The target is a carbohydrate-binding protein from Streptomyces.

Target sequence: MTGPALPARTLLGGRLEAVDFDECEGGTLVDAIREKGEAVTPATGDIRCALRYGSVDLGSPADGPRVITAEVSCATEEDATVEIYADGAPGAGTLLAALRVSTGTDGRYDWRTVSARMPEEVTGVHDLRLVLRGGVHLAAIAGGTW

Starting binder sequence: RSASPLFRAADGRYLLIPRSDPAARSLYERLTADLLDPDAPFRVPVFIGRPTPDGRLTARRQRTPAEVTPVSADTVIVRLAGRRYRFDLVERRR

Predicted starting complex, target first:
């Protein structure tokens, strides 16, 4: 019985659904918008969760600076954050992006896209670690060029 | 709160089934309507988790969809590694 090696997931020019994590610590799934399905958020009682996505291809800056975008909402009045690291948790991995999310008029139903520029030197295939803090609901991340 | 329901096995493992998957929606509709057929399993994506020592829940996505058979409104049977495990609802979705 053969199991083919899975290809790297493409971030640059692609989309990574939050629910497709390989591992999650301290998070749960919540209803997002019907077309998006579900989002990931810190579980009740936790103010932080961590997600891991293996084998994500970050591409290269050949066609210009790269940005990471996140589709998010915020369920609380306090600002929330999404931090994205390559190859390790905070303190060990390389910070790729730090994104702040504030609540909108419609609370958790007020979805928006937030973005940050990636470091030029981090290219190719990495494990991604996302750290969600506060009342953020994350539907997906994507990558593009500036 | 629209959190996905949690199911728990006697061995302490937790089960999450994402509601966004089309087959999972059918499974949840059968559970809610109490129209259960033990000979009609669903193949759905599943996440299996365990509590950490500090009490937080981890969850790991299973590589392939699992066979899940709803047997009551609060209970599913999941085939894992050739064995069948009973998972019971811990929290009802609100």
């Amino acid at each position: 019985m053969t199991g083919p090696a899975l290809p790297a997931r493409t971030l640059l020019g692609g989309r990574l659904e939050a629910v497709d994590f390989d591992e999650c610590e301290g998070g749960t799934l919540v209803d997002a918008i019907r077309e998006k399905g579900e989002a990931v958020t810190p579980a009740t009682g936790d103010i932080r969760c961590a997600l891991r996505y293996g084998s994500v291809d970050l591409g290269s800056p050949a066609d210009g600076p790269r940005v990471i975008t996140a589709e998010v909402s915020c369920a609380t009045e306090e600002d929330a954050t999404v931090e994205i690291y390559a190859d390790g948790a905070p303190g060990a991995g390389t910070l790729l992006a730090a994104l702040r999310v504030s609540t909108g008029t419609d609370g958790r139903y007020d979805w928006r896209t937030v973005s940050a520029r990636m470091p030029e030197e981090v290219t190719g295939v990495h494990d991604l670690r996302l750290v969600l803090r506060g009342g953020v609901h994350l539907a997906a991340i994507a990558g593009g060029t500036w | 709160r629209s959190a996905s329901p949690l199911f728990r096995a006697a061995d302490g493992r937790y089960l999450l089934i994402p509601r966004s998957d089309p087959a999972a929606r059918s499974l949840y509709e059968r559970l809610t309507a109490d129209l259960l057929d033990p000979d009609a399993p669903f193949r759905v994506p599943v996440f299996i988790g365990r509590p950490t020592p500090d009490g937080r829940l981890t969850a790991r996505r299973q590589r392939t969809p699992a066979e899940v058979t709803p047997v009551s409104a609060d209970t599913v049977i999941v085939r894992l590694a050739g064995r069948r495990y009973r998972f019971d609802l811990v929290e009802r979705r609100r």

All structures and binding outcomes here are computer predictions, and none has been measured.

## Variant 1: position 19

What does p.Arg19Leu do in a loop of the starting binder? That design has no reliable placement on the target, so no contacts can be assigned to its arginine.

Prediction: The variant is expected to be a weaker binder, and the starting design stays. Trading a positive charge for a hydrophobic side chain leaves the placement uncertain, with no contacts to explain the decline.

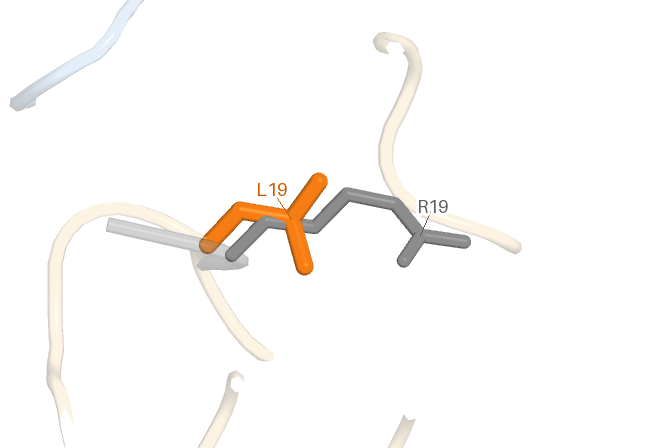
Binder p.Arg19Leu, with the old binder laid onto the new pose, the old side chain gray and the new one orange; target residues, blue in other close-ups, are too distant to appear. Dashes in these pictures mark polar contacts in a single prediction; only those that persist from model to model count as bonds in the text.

## Variant 2: positions 6 and 59

How does the binder fare with p.Leu6Arg in a loop and p.Ala59Trp in its fifth strand? Neither original residue has an identifiable partner.

Prediction: The calculation disfavors the pair. The binder still finds no definite position, and the effects of the added charge and the large ring cannot be separated.

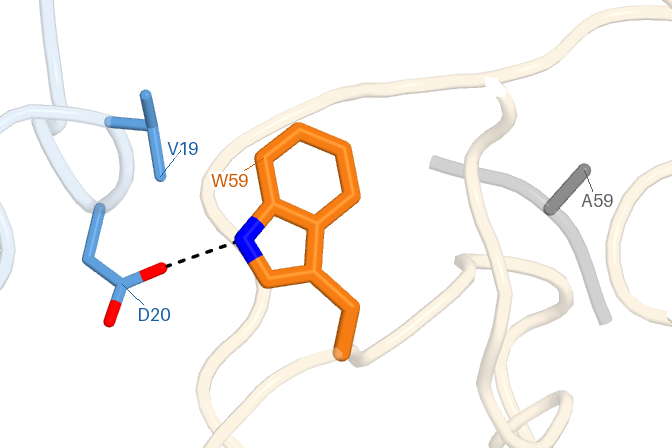
Binder p.Ala59Trp near target Val19 and Asp20, with the old binder laid onto the new pose.

## Variant 3: position 60

What follows from p.Arg60His in the binder's fifth strand, where the arginine's contacts are also unknown?

Prediction: A weaker binder is expected. Histidine is shorter and mostly uncharged, so it might lose some attraction to this acidic target, but the placement is too uncertain to show that.

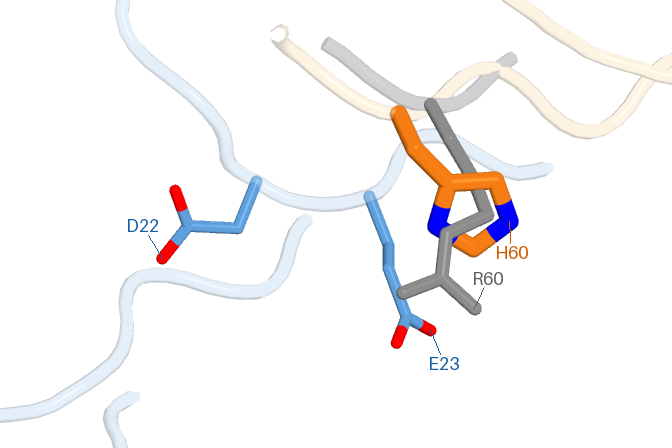
Binder p.Arg60His with target Asp22 and Glu23.

## Variant 4: positions 4 and 19

What if two binder loop residues without established contacts change together, through p.Ser4Asn and p.Arg19Tyr?

Prediction: This variant is disfavored by the calculation. The amide and the aromatic ring bring no well-defined interface, so the cause remains open.

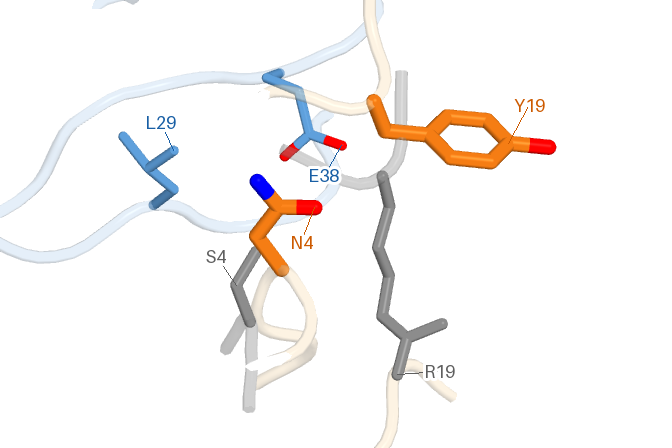
Binder p.Ser4Asn and p.Arg19Tyr with target Leu29 and Glu38.

## Variant 5: positions 2 and 57

How do p.Ser2Glu, in the binder's opening loop, and p.Leu57Ser, in its fifth strand, compare with the start? Neither old side chain can be located against the target.

Prediction: The result is expected to be a weaker binder. Extra negative charge may suit an acidic target poorly, and losing leucine may unsettle the strand, but without a dependable pose both ideas are guesses.

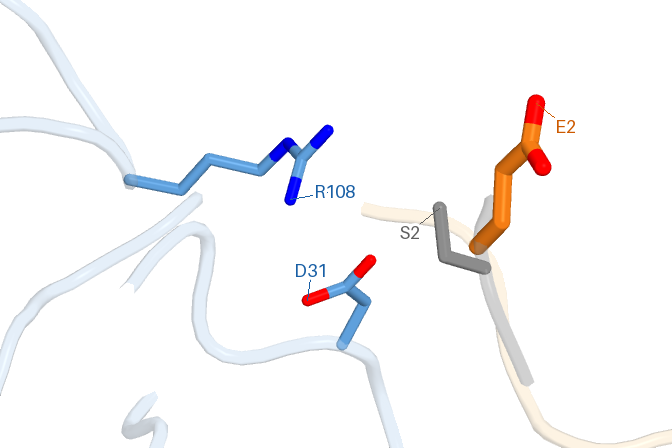
Binder p.Ser2Glu with target Asp31 and Arg108.

## Variant 6: positions 3 and 59

What comes of p.Ala3Lys in the binder's opening loop and p.Ala59Lys in its fifth strand, both replacing alanines with no known partners?

Prediction: The calculation disfavors them, and the start remains the best design so far. The pose is still unresolved, suggesting that simply adding positive charge is not enough.

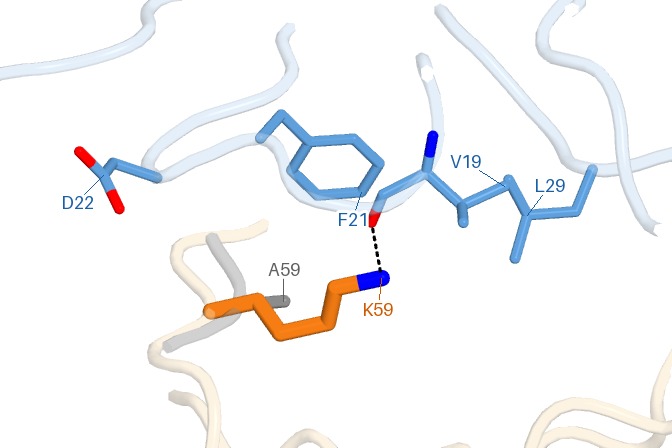
Binder p.Ala59Lys near target Val19, Phe21, Asp22 and Leu29, with the old binder laid onto the new pose.

## Variant 7: positions 47 and 59

What happens with p.Phe47Tyr and p.Ala59Trp, in the binder's fourth and fifth strands? The contacts of both original residues are undetermined.

Prediction: This variant is expected to be a stronger binder, and both replacements are carried forward. A defined interface appears. Binder Tyr47 rests against target Val19 and Phe21 and hydrogen-bonds to the Val19 backbone. Binder Trp59 lies against target Phe21 and Cys24, pairs backbone to backbone with Cys24, and hydrogen-bonds to the backbone of target Gly27.

Both new side chains combine a ring with a hydrogen-bond donor, which probably suits a hydrophobic patch bordered by exposed backbone. Neither can take sole credit, and the same tryptophan was part of a disfavored pair in variant 2.

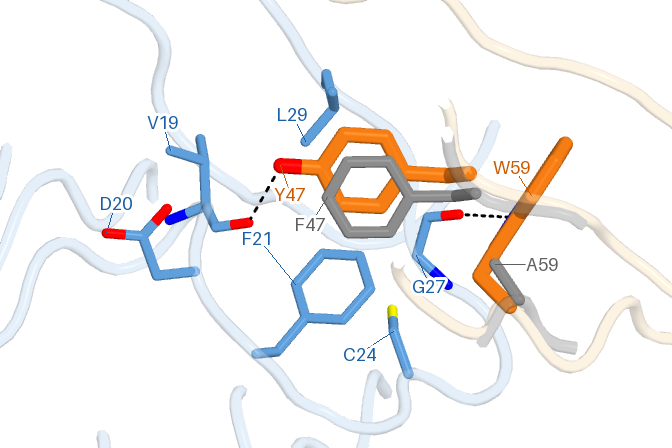
Binder p.Phe47Tyr and p.Ala59Trp with target Val19, Asp20, Phe21, Cys24, Gly27 and Leu29.

## Variant 8: position 6

What does p.Leu6Arg do alone in this new background? The binder's loop leucine makes no lasting contact with the target.

Prediction: It is favored by the calculation and is kept. The arginine has no persistent partner either. Elsewhere, binder Arg61 loses a salt bridge to target Asp20 and comes near the like-charged target Arg9. These contacts do not explain the gain.

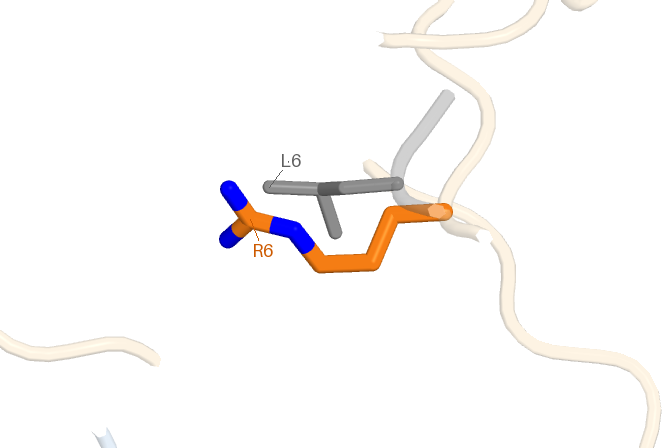
Binder p.Leu6Arg, with no target residue near enough to draw.

## Variant 9: position 48

How does the binder respond to p.Ile48Leu in its fourth strand, where isoleucine does not consistently touch the target?

Prediction: A far weaker binder is expected, and Ile48 stays. The defined pose is lost. Isoleucine branches close to the backbone and suits strands better than leucine does, so it may support the fold that presents the neighboring binder Tyr47.

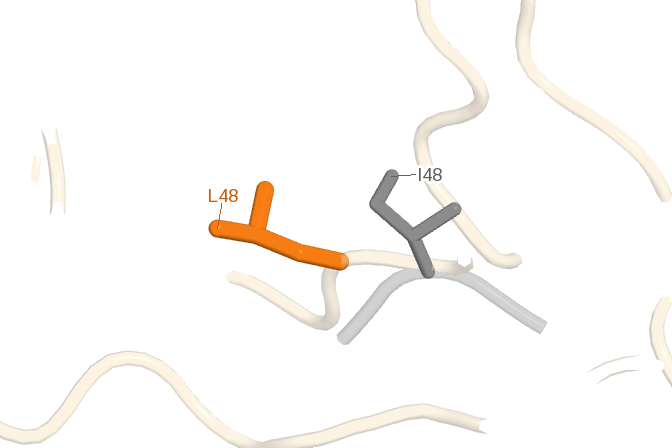
Binder p.Ile48Leu, with no target residue within drawing range.

## Variant 10: positions 3 and 18

What is the effect of the loop replacements p.Ala3Tyr and p.Pro18Lys? Binder Ala3 only grazes target Thr28, Leu29 and Val30, while binder Pro18 brushes target Val19, Leu29 and Glu38.

Prediction: The calculation favors the pair, making this the best design so far. Binder Tyr3 settles against target Val30. Binder Lys18 forms a salt bridge with target Asp20, lies along target Val19 and Leu29, and hydrogen-bonds to the Val19 backbone.

Among other adjustments, binder Tyr47 gains a hydrogen bond to the target Phe21 backbone, while binder Trp59 lets go of target Phe21 and Gly27. The longer side chains probably reach surface that the old ones left unused, though their separate shares are unknown.

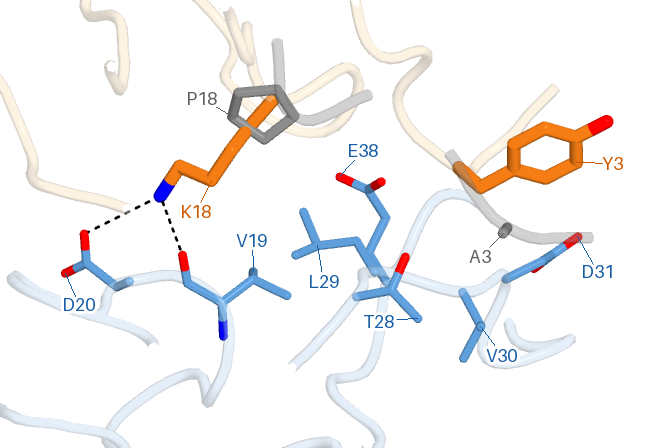
Binder p.Ala3Tyr and p.Pro18Lys with target residues including Val19, Asp20, Leu29 and Val30.

## Variant 11: position 20

What does p.Ser20Asn change? This binder loop serine sits against target Glu38 and hydrogen-bonds to it through both backbone and side chain.

Prediction: Binding is expected to be about the same, and serine is retained. Asparagine only skims target Lys36 and Gly37, and binder Lys18 leaves target Leu29. The serine's bonds therefore seem dispensable.

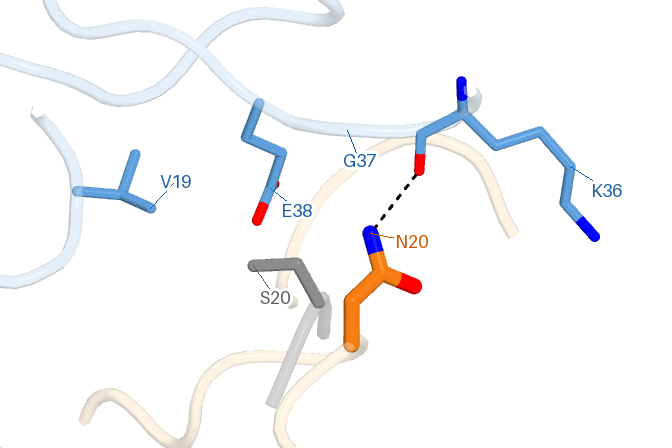
Binder p.Ser20Asn with target Val19, Lys36, Gly37 and Glu38.

## Variant 12: position 61

What if p.Arg61Asp reverses a charge in the fifth strand? Binder Arg61 now lies against target Asp20 and Asp22, forming salt bridges with both, but is also near target Arg9. It hydrogen-bonds to the target backbone at Asp20 and Phe21, and its own backbone pairs with target Asp22.

Prediction: The variant is strongly disfavored by the calculation and loses its reliable placement. Repulsion between the new carboxylate and the target's aspartates is a likely cause.

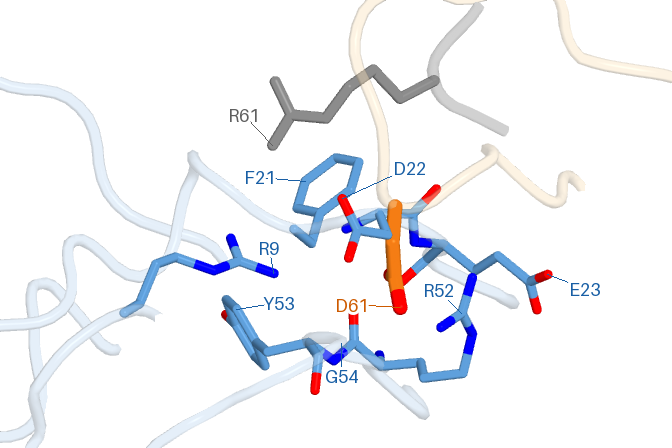
Binder p.Arg61Asp laid onto the earlier design's pose, with target residues including Arg9, Phe21, Asp22 and Glu23.

## Variant 13: positions 18 and 47

How does the design fare with p.Lys18Ala and p.Tyr47Gly? Binder Lys18 reaches from its loop to target Val19, Asp20 and Leu29, while binder Tyr47 meets target Phe21 and hydrogen-bonds to its backbone.

Prediction: It is expected to be a far weaker binder, with no clear pose. Removing a salt bridge and an aromatic contact together probably strips away too much, and glycine may also loosen the strand. The loss cannot be assigned to either replacement alone.

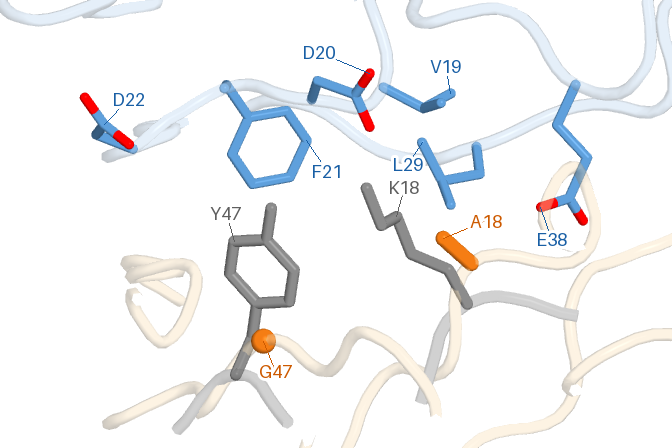
Binder p.Lys18Ala and p.Tyr47Gly with target residues including Val19, Asp20, Phe21 and Leu29.

## Variant 14: position 47

What about p.Tyr47Val alone, which puts a small hydrophobic residue where the binder's tyrosine touches and hydrogen-bonds to target Phe21?

Prediction: The calculation strongly disfavors it. Valine still touches target Phe21 but cannot make the hydrogen bond. Binder Lys18 loses its bond to target Val19 and its contact with target Leu29, and gains such as its salt bridge to target Glu17 do not compensate. Since valine suits strands well, tyrosine's reach and hydroxyl are probably what is missed.

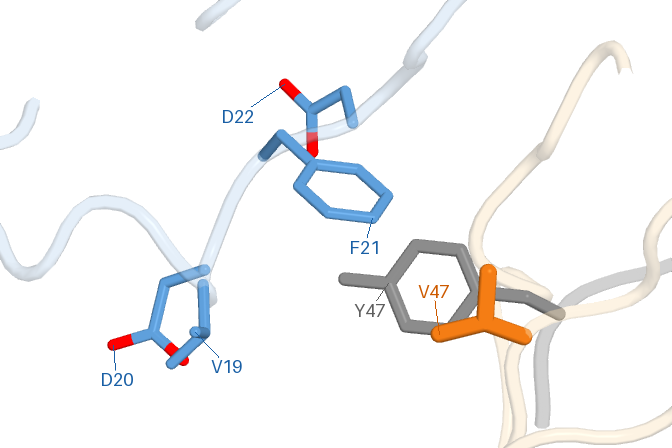
Binder p.Tyr47Val with target Val19, Asp20, Phe21 and Asp22.

## Variant 15: positions 19 and 61

What results from p.Arg19Leu with p.Arg61Phe? Binder Arg19 makes only glancing contact with target Glu38, whereas binder Arg61 engages target Asp20, Phe21 and Asp22.

Prediction: A much weaker binder is expected. The backbone of binder Leu19 hydrogen-bonds to target Glu38, but binder Phe61 keeps only the backbone pairing with target Asp22. Binder Lys18 also loses contacts, while binder Tyr3 gains some. A nonpolar ring plausibly fits the polar site poorly, although the leucine, disfavored in variant 1, may contribute.

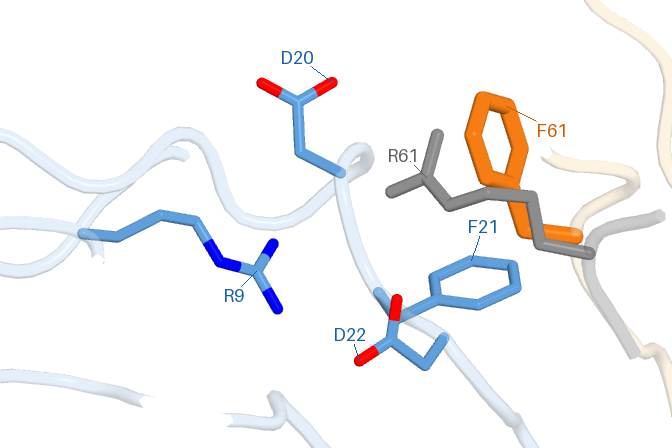
Binder p.Arg61Phe with target Arg9, Asp20, Phe21 and Asp22.

## Variant 16: positions 47 and 61

How do two amides perform, introduced by p.Tyr47Gln and p.Arg61Asn? Both old binder residues hydrogen-bond to the target Phe21 backbone, with the tyrosine also resting on that residue and the arginine bridging to the flanking aspartates.

Prediction: The pair is heavily disfavored by the calculation, and the best design so far is unchanged. No dependable pose remains. The lost ring, the lost charge or both could be responsible.

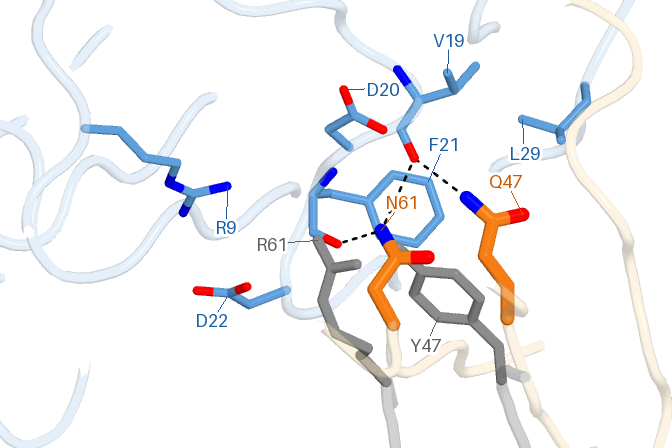
Binder p.Tyr47Gln and p.Arg61Asn with target Arg9, Val19, Asp20, Phe21, Asp22 and Leu29.

## Variant 17: position 61

What does p.Arg61Asn do by itself? It removes the binder arginine that forms salt bridges with target Asp20 and Asp22 while sitting close to target Arg9.

Prediction: This variant is expected to be a stronger binder and is carried forward. Binder Asn61 keeps the hydrogen bond to the target Phe21 backbone, along with the backbone pairing and close contact with target Asp22. The pose shifts: binder Ser4 pairs with the target Leu29 backbone, and binder Lys18 gains a salt bridge to target Glu17 while losing contacts with target Val19 and Leu29.

A neutral amide probably preserves hydrogen bonding without being repelled by target Arg9, as arginine may be, or by the target's acids, as aspartate may be. Phenylalanine offers no such side-chain bond. The result also points to p.Tyr47Gln as the damaging replacement in variant 16.

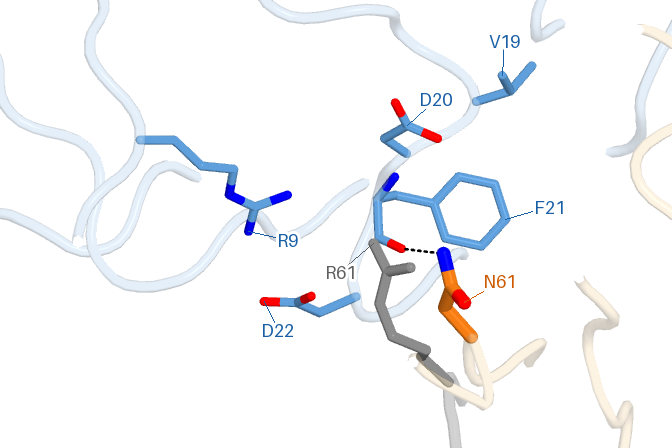
Binder p.Arg61Asn with target Arg9, Val19, Asp20, Phe21 and Asp22.

## Variant 18: positions 4 and 25

What follows from p.Ser4Thr in the opening loop and p.Arg25Asp in the first helix? Binder Ser4 rests on target Leu29, pairs with its backbone and hydrogen-bonds to target Glu38. Binder Arg25 has no regular target partner.

Prediction: The calculation is essentially indifferent, and neither replacement is kept. Threonine preserves the serine's contacts and adds a hydrogen bond to the target Leu29 backbone. Binder Asp25 stays unengaged, and binder Lys18 loses its bridge to target Glu17. The replacements may each be neutral, or they may cancel.

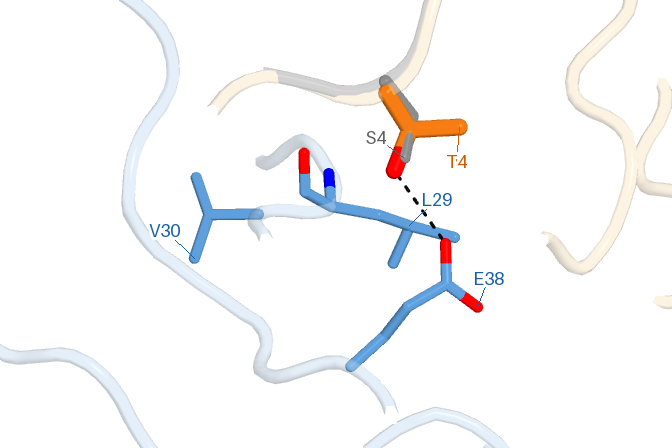
Binder p.Ser4Thr with target Leu29, Val30 and Glu38.

## Variant 19: position 56

What happens when p.Arg56Ala shortens a side chain in the fifth strand? Binder Arg56 lies against target Glu25, forms a salt bridge with it, and hydrogen-bonds to the target backbone at Glu25 and Arg48.

Prediction: An about equally strong binder is expected, so arginine stays. Alanine makes only faint contact with target Gly26 and Asp46. The contacts do not explain this tolerance, though exposed polar bonds often yield little because water competes for them.

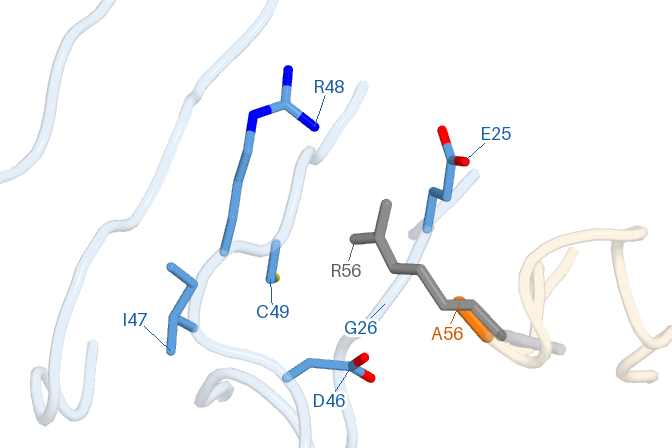
Binder p.Arg56Ala with target residues including Glu25, Gly26, Asp46 and Arg48.

## The resulting design

Which design comes out best overall? It is variant 17, which carries p.Ala3Tyr, p.Leu6Arg, p.Pro18Lys, p.Phe47Tyr, p.Ala59Trp and p.Arg61Asn. It is expected to be a far stronger binder than the start, and its interface is modelled with confidence.

Final binder sequence: RSYSPRFRAADGRYLLIKRSDPAARSLYERLTADLLDPDAPFRVPVYIGRPTPDGRLTWRNQRTPAEVTPVSADTVIVRLAGRRYRFDLVERRR

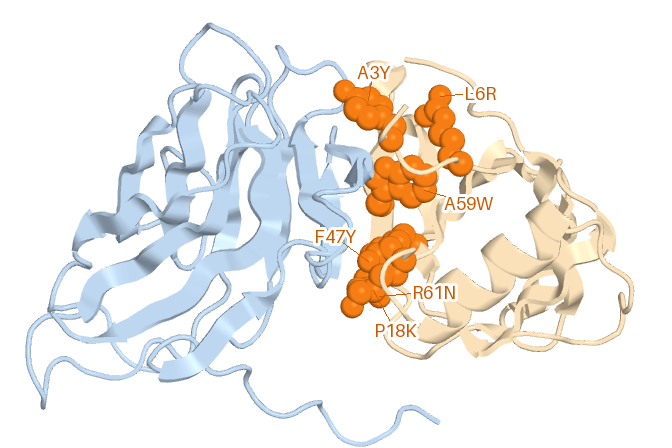
The whole final complex, with the target pale blue, the binder pale orange and the side chains that differ from the start as orange spheres.

## What does this target want from a binder?

The predictions favor a binder strand that pairs with the target's backbone, here through binder Leu57, Trp59 and Asn61 opposite target Gly26, Cys24 and Asp22. Around target Phe21, they favor aromatic side chains that can also donate hydrogen bonds. Tyrosine at binder position 47 has the clearest support, covering target Phe21 and Leu29 and bonding to the target Val19 backbone. Tryptophan at binder position 59 complements it, though it is never tested alone. At binder position 61, near both target Arg9 and Asp22, a neutral amide is preferred.

In the binder's loops, the favored combination is an aromatic residue at position 3, against target Thr28 and Val30, and a positive one at position 18, beside target Glu17 and Asp20. A small hydroxyl side chain appears to suit binder position 4, and arginine is favored at position 6 for reasons the contacts leave open. Binder positions 20 and 56 tolerate the replacements tried despite losing polar bonds.

The predictions argue against removing the ring at binder position 47, placing an acid or probably a nonpolar ring at position 61, and exchanging binder Ile48 for leucine, even though that residue has no lasting contact with the target.